Student: The target is a DUF4258 domain-containing protein from Sorangium cellulosum: MAAVLAEPLAPPAAKALILDTLANGEVTFSNHALDEMSKEDPDITEEEVFAVLRGGIVEPAEFRSGSWRYRVRAMGVYVVIAFRSEIRVKVVTAWRVRR

The starting binder is a nanobody, numbered sequentially along its chain: QVQLQESGGGLVAAGGSLRLSCAASGNTKSIRTVGWYRQAPGKERELVASIPLFFEIIYADSVKGRFTISRDNAKNTVYLAMASLKPEDTAVYYCAAAVSYVFGPSSLLEEKYDYWGQGTQVTVSS

The predicted pose of the binder on its target:
Amino acid sequence: MAAVLAEPLAPPAAKALILDTLANGEVTFSNHALDEMSKEDPDITEEEVFAVLRGGIVEPAEFRSGSWRYRVRAMGVYVVIAFRSEIRVKVVTAWRVRR
Amino acid sequence: QVQLQESGGGLVAAGGSLRLSCAASGNTKSIRTVGWYRQAPGKERELVASIPLFFEIIYADSVKGRFTISRDNAKNTVYLAMASLKPEDTAVYYCAAAVSYVFGPSSLLEEKYDYWGQGTQVTVSS
Repeated sequence: MAAVLAEPLAPPAAKALILDTLANGEVTFSNHALDEMSKEDPDITEEEVFAVLRGGIVEPAEFRSGSWRYRVRAMGVYVVIAFRSEIRVKVVTAWRVRR
Repeated sequence: QVQLQESGGGLVAAGGSLRLSCAASGNTKSIRTVGWYRQAPGKERELVASIPLFFEIIYADSVKGRFTISRDNAKNTVYLAMASLKPEDTAVYYCAAAVSYVFGPSSLLEEKYDYWGQGTQVTVSS
């Protein structure tokens, strides 16, 4: 049985869990995330999102729409994720920083 | 809605080779991970190989060095090349696909896969 995830996680703990999920778990993309990524110029690719999650800086958690959300930023891109378990991450949205 | 169709199974002598194909149709752009599983008589289904898009291929220890998973995106087809076949490889081989990226030990969890083929029999005679 997986342990219950105690949220919110501080940024270093969230980063560690993201990295562990990328090695051992599961990542899904919401339809909203895919739609928002395709509206960017150029499109944000799923490969870019993984690069941001791997190398990016995690900001403090925010509670939105019934779950804790974590913004991760790198390379002029923001990615928002939610943890669905200790081994599952959902990509909620992503966008490019303008300017 | 994804449909998976395996082909390439059959009877082969020990030491021989086969190549299995898993052709996907329907909403194939949604697929991010494909795996091959097998089930021998009286045993639980087990992972053989998994190939997530953009990420490292995973093999069961029992098939490393003998089996190769590969992907042809233009044909929406994943292959399992099986060489140096042994009687212990006798099983029904299933193709499975997930709409998520499934990494490492999570690839062993059948519930992570959203679509399954009907299976193809591989029989390795002594």

What does the site look like?

Tutor: On the target, a helical stretch from Thr21 to Asn24 leads through Gly25 into a strand running from Glu26 to Phe29. Leu34, Glu46, Glu47, Phe50 and Arg54 lie in helices, and Ile87 in a loop. The nanobody reaches this surface with its three CDR loops. All structures and binding changes here are computed predictions, unconfirmed by measurement.

Student: What does Ser100Asp in CDR3 do?

Tutor: It is predicted to be harmful. Ser100 hydrogen-bonds to the target's Glu26. Aspartate bonds to neighbouring Thr28 instead and brings its negative charge close to Glu26, so repulsion probably adds to the loss of the original bond. The starting design remains the running best.

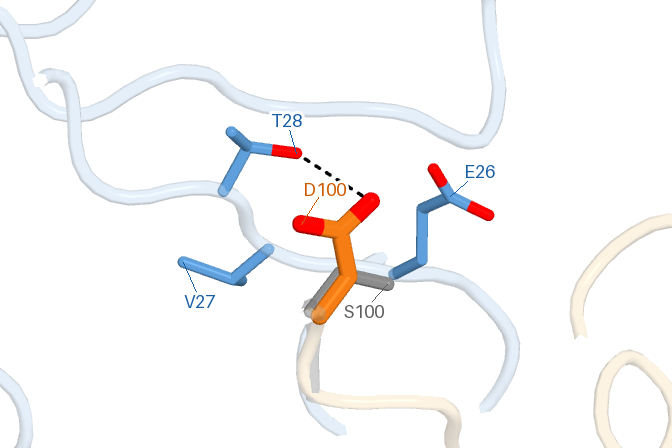
Ser100Asp beside target Glu26, Val27 and Thr28, with the old side chain gray, the new one orange and target residues blue. The close-ups each come from a single predicted structure, whose polar contacts are dashed; a bond that most other predictions lack is treated as absent in the text.

Student: And Tyr101Gly, one position along?

Tutor: That is predicted to be very harmful, and we keep tyrosine. Its backbone pairs with the target's Val27, its ring lies against Phe29, Glu46 and Phe50, and it hydrogen-bonds to Glu46. With glycine, the complex cannot be modelled reliably, which suggests this side chain anchors the loop.

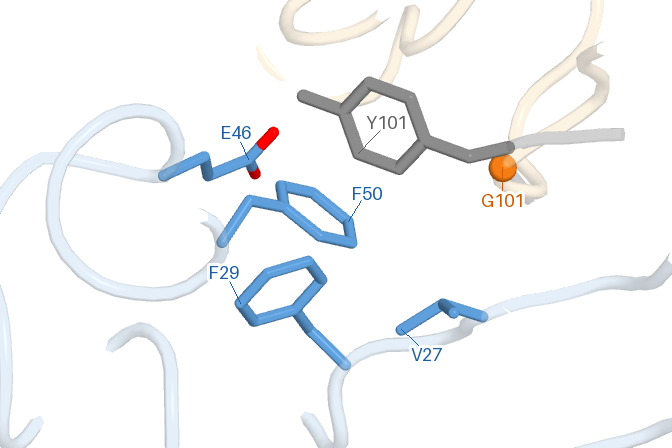
Tyr101Gly with target Val27, Phe29, Glu46 and Phe50.

Student: How does Lys112Leu, later in CDR3, fare?

Tutor: The swap is predicted to be helpful and gives a new running best. Lysine forms a salt bridge with the target's Glu26, while leucine simply rests against it. Binder Tyr101 also loses its packing against Glu46. These contacts don't explain the gain, but the salt bridge appears dispensable.

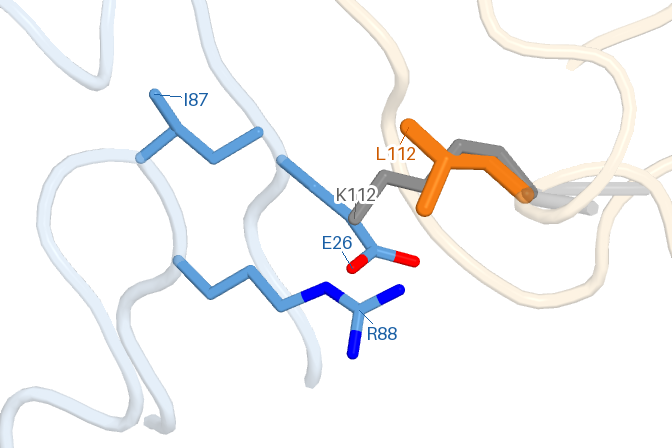
Lys112Leu with target Glu26, Ile87 and Arg88.

Student: What about Ser100Met?

Tutor: It is predicted to be strongly harmful, so serine stays. Methionine touches the target's Glu26 and Thr28 but cannot replace serine's hydrogen bond to Glu26. Since an uncharged replacement suffers too, that bond, or serine's small size, probably matters.

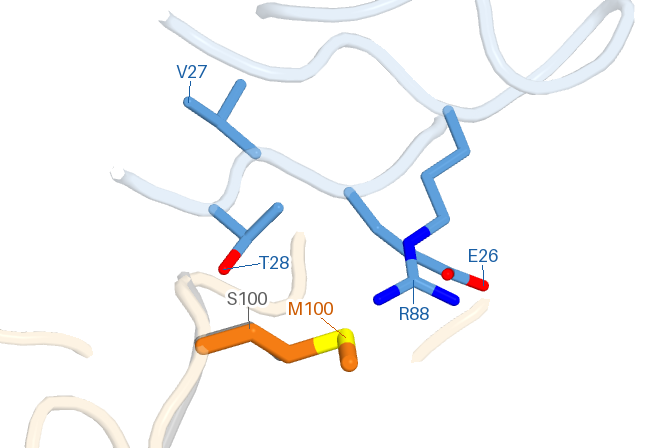
Ser100Met with target Glu26, Val27, Thr28 and Arg88.

Student: Suppose we combine Arg32Thr/Pro105Met, in CDR1 and CDR3?

Tutor: Together they are predicted to be very harmful, and neither is kept. In the running best, Arg32 forms a salt bridge with the target's Glu46, and Pro105 sits against Asn24. Afterwards, no dependable binding arrangement emerges. Threonine is too short and lacks the charge to replace arginine, but the two swaps' effects can't be separated.

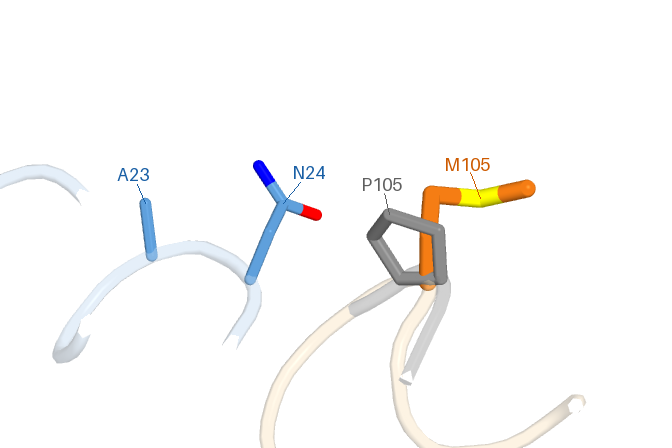
Pro105Met with target Ala23 and Asn24.

Student: And Pro105Asn by itself?

Tutor: This one is predicted to be helpful and joins Leu112 in the running best. Asparagine preserves the contact with the target's Asn24 and adds a hydrogen bond through its own backbone. Proline has no backbone NH to donate, so gaining one may help in this version of the loop.

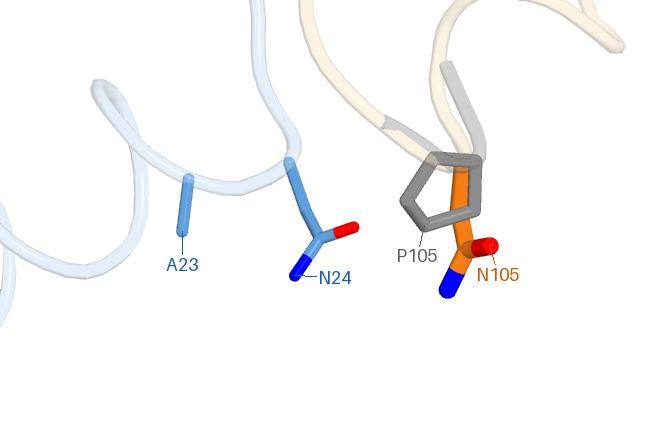
Pro105Asn with target Ala23 and Asn24.

Student: What happens with Arg32Tyr/Asn105Leu?

Tutor: The pair is predicted to be severely harmful and is dropped. Leu105 retains the backbone bond to the target's Asn24, but Tyr32 offers Glu46 only a neutral hydrogen bond in place of the salt bridge. Elsewhere, binder Tyr101 trades its hydrogen bond to Glu46 for packing, Phe54 leaves target Glu47, and Phe103 leaves Asn24. Losing arginine may unsettle the interface, though leucine could contribute.

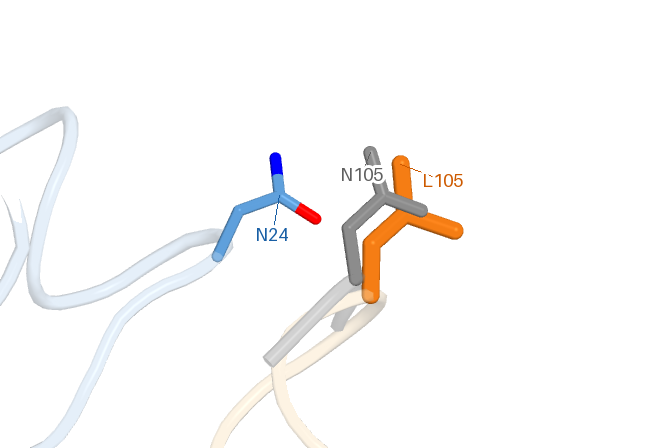
Asn105Leu with target Asn24.

Student: How about Val102Leu/Phe103Leu, side by side in CDR3?

Tutor: They are predicted to be helpful, and both enter the running best. Val102 only grazes the target's Gly25, whereas the longer leucine reaches Glu26. Leu103 keeps the backbone bond with Gly25 and the contact with Leu22, giving up phenylalanine's contacts with Asn24, Gly25, Val27 and Phe50. The loop may fit better despite this narrower footprint, but neither swap can take the credit alone.

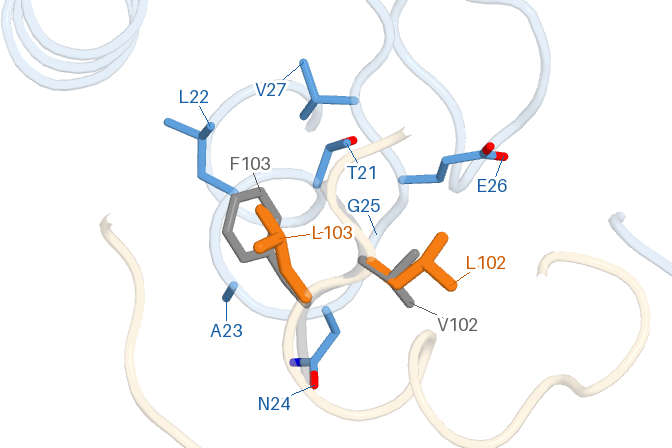
Val102Leu/Phe103Leu with the target stretch from Thr21 to Val27.

Student: What does Ser106Ile, also in CDR3, bring?

Tutor: It is predicted to be harmless, with no clear gain, so serine stays. Isoleucine gives up a hydrogen bond to the backbone of target Asn24, stays against Gly25 and reaches the hydrophobic Ile87. Meanwhile, binder Asn105 loses its side-chain bond and packing with Asn24, and Leu112 leaves Glu26. The new nonpolar contact may offset those losses.

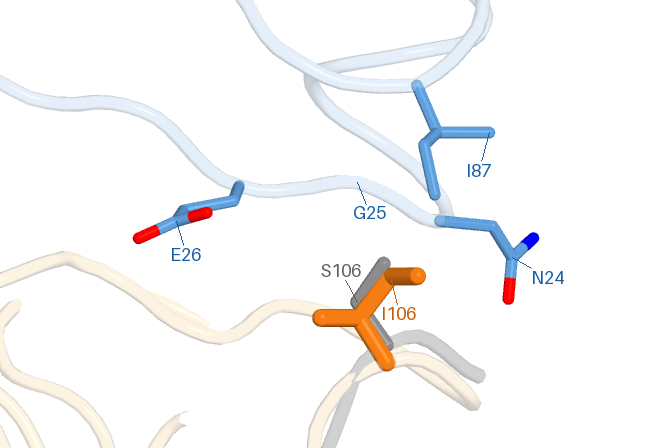
Ser106Ile with target Asn24, Gly25, Glu26 and Ile87.

Student: And Phe54Asn/Tyr101Asn, in CDR2 and CDR3?

Tutor: That combination is predicted to be very harmful and is set aside. Binder Phe54 lies against the target's Glu47 and Phe50, and Tyr101 also touches Phe50. With small polar side chains replacing both rings, the binder's placement becomes uncertain. This agrees with Tyr101Gly but says little about position 54 alone.

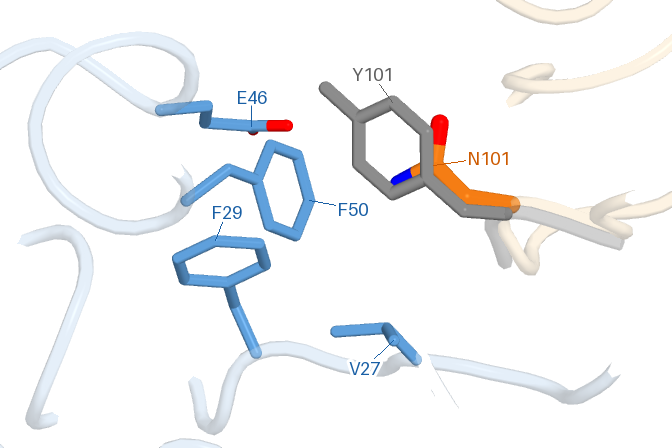
Tyr101Asn with target Val27, Phe29, Glu46 and Phe50.

Student: What is the outcome for Arg32Leu/Phe54Tyr?

Tutor: It is predicted to be strongly harmful, leaving the running best unchanged. Leu32 loses the salt bridge to the target's Glu46 and finds no lasting partner. Tyr54 still touches Glu47 but no longer Phe50. Each trial removing Arg32 has fared badly, which points to the salt bridge, although another swap has always accompanied it.

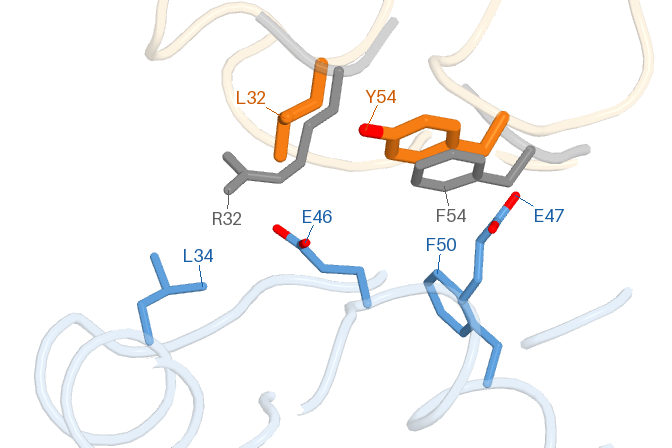
Arg32Leu/Phe54Tyr with target Leu34, Glu46, Glu47 and Phe50.

Student: How do Asn105Asp/Leu112Ala compare?

Tutor: They are predicted to be harmless, about level with the running best, and aren't adopted. Asp105 keeps the backbone bond and packing with the target's Asn24 but loses the side-chain bond asparagine now makes. Little Ala112 scarcely reaches Glu26. Unless the effects cancel, neither lost interaction seems essential.

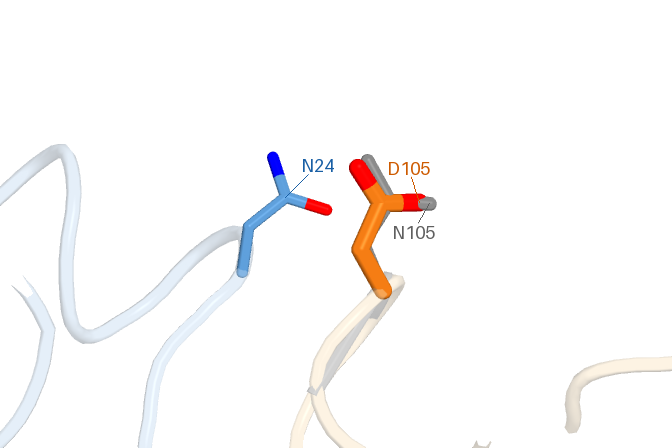
Asn105Asp with target Asn24.

Student: What of Leu103Phe/Leu112Tyr?

Tutor: This pairing is predicted to be harmful, so both leucines remain. Phe103 regains its broad contact with the target's Asn24, Gly25, Val27 and Phe50, and Tyr112 lies against Glu26 as leucine does. Touching more of the target does not ensure a better prediction. Either ring might be too bulky, but the contacts don't show why.

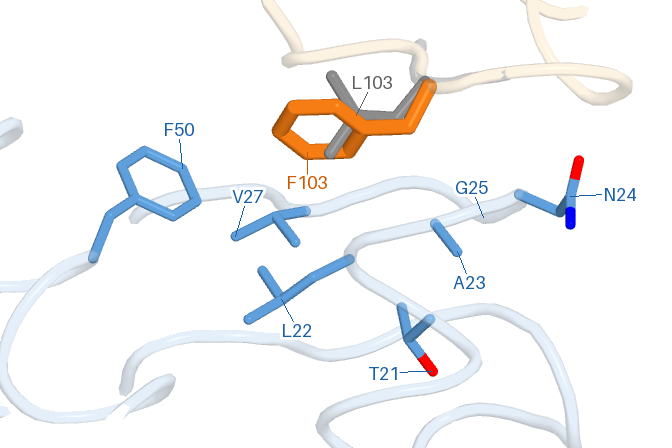
Leu103Phe with target Leu22, Asn24, Gly25, Val27 and Phe50 among the surrounding residues.

Student: And going back with Asn105Pro?

Tutor: The reversal is predicted to be harmless, and with nothing gained, asparagine stays. Proline still rests against the target's Asn24 but makes no hydrogen bond to it. That qualifies the earlier result: asparagine's advantage is either modest or dependent on the rest of the loop, which now carries Leu102 and Leu103.

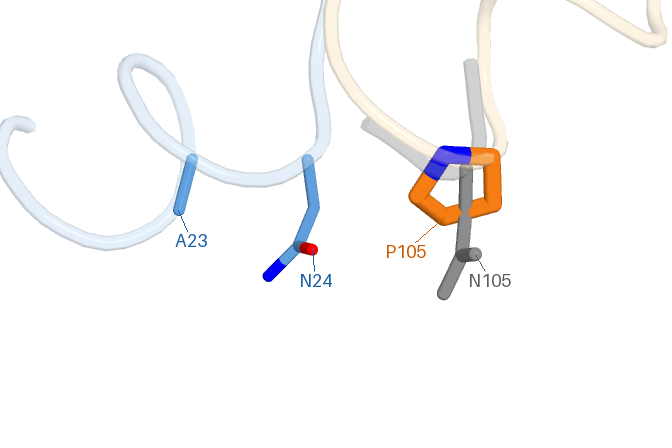
Asn105Pro with target Ala23 and Asn24.

Student: What comes of Asn105Ser/Leu109Tyr, both in CDR3?

Tutor: They are predicted to be essentially neutral and aren't carried forward. Ser105 preserves the hydrogen bonding to the target's Asn24, with less packing. Leu109 only brushes target Ile87, and tyrosine makes no consistent contact, so position 109 seems peripheral.

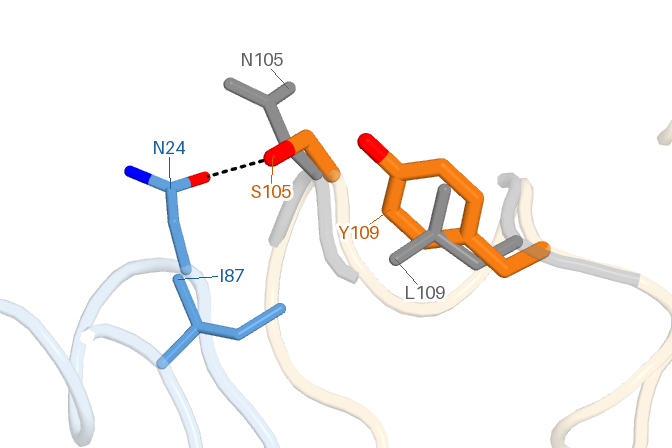
Asn105Ser/Leu109Tyr with target Asn24 and Ile87.

Student: How does Phe54His/Ser100Tyr do?

Tutor: It is predicted to be very harmful, and we keep neither swap. His54 holds on to the target's Glu47 but loses Phe50. Tyr100 lies against Glu26 and Thr28 without serine's hydrogen bond, and binder Leu112 loses touch with Glu26. This resembles Ser100Met, though histidine may share the blame.

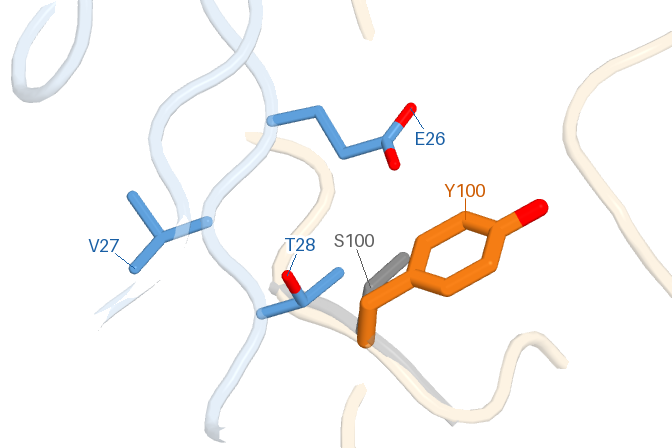
Ser100Tyr with target Glu26, Val27 and Thr28.

Student: And Phe55Val/Leu112Met, in CDR2 and CDR3?

Tutor: These are predicted to be harmful, so the running best stands. Phe55 covers the target's hydrophobic Leu22 and Phe50, while the shorter valine makes no sustained contact. Met112 keeps Glu26 and also reaches Arg88. The missing ring is the likelier cause, though it isn't changed alone.

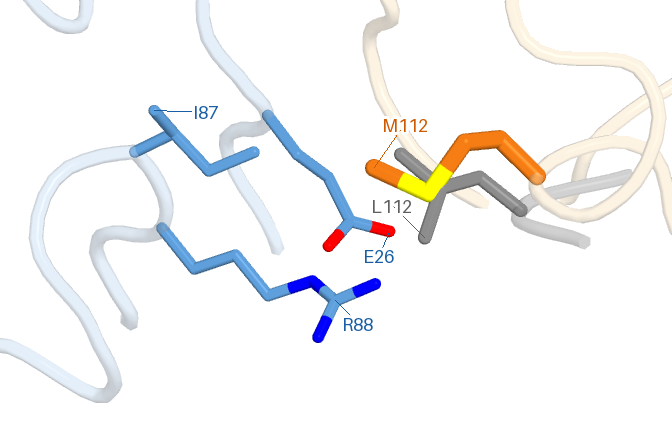
Leu112Met with target Glu26, Ile87 and Arg88.

Student: Which design comes out best overall?

Tutor: The one carrying Val102Leu/Phe103Leu/Pro105Asn/Lys112Leu. It is predicted to bind far better than the start, with a confidently modelled interface. Its sequence is: QVQLQESGGGLVAAGGSLRLSCAASGNTKSIRTVGWYRQAPGKERELVASIPLFFEIIYADSVKGRFTISRDNAKNTVYLAMASLKPEDTAVYYCAAAVSYLLGNSSLLEELYDYWGQGTQVTVSS

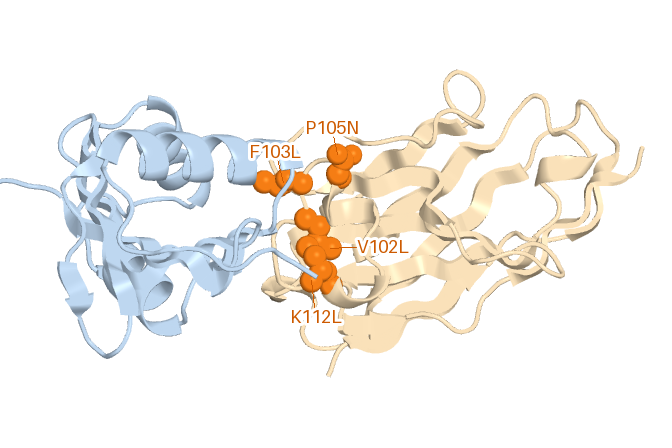
The final complex, with the target pale blue, the binder pale orange and side chains that differ from the start as orange spheres.

Student: So what does this target want from a binder?

Tutor: The predictions favor a CDR3 whose backbone bonds to the target, with binder Tyr101 pairing with Val27, Leu103 with Gly25 and Gly104 with Ala23. The best-supported side chains are Tyr101, a large aromatic spanning target Phe29, Glu46 and Phe50, and Ser100, a small hydrogen-bond donor to Glu26.

They also favor a positive Arg32 opposite target Glu46, and phenylalanines at binder positions 54 and 55 around target Phe50, though that evidence comes from paired swaps. Leucines suit 102 and 103 together, and leucine is preferred to lysine at 112. Binder positions 105, 106 and 109 look more forgiving, with asparagine, aspartate, serine and proline all tolerated at 105 in the later designs.

The predictions argue against negative charge or bulk at 100, removing the ring at 101, giving up Arg32, and shrinking the hydrophobic cover over the target's Phe50 at 54 and 55.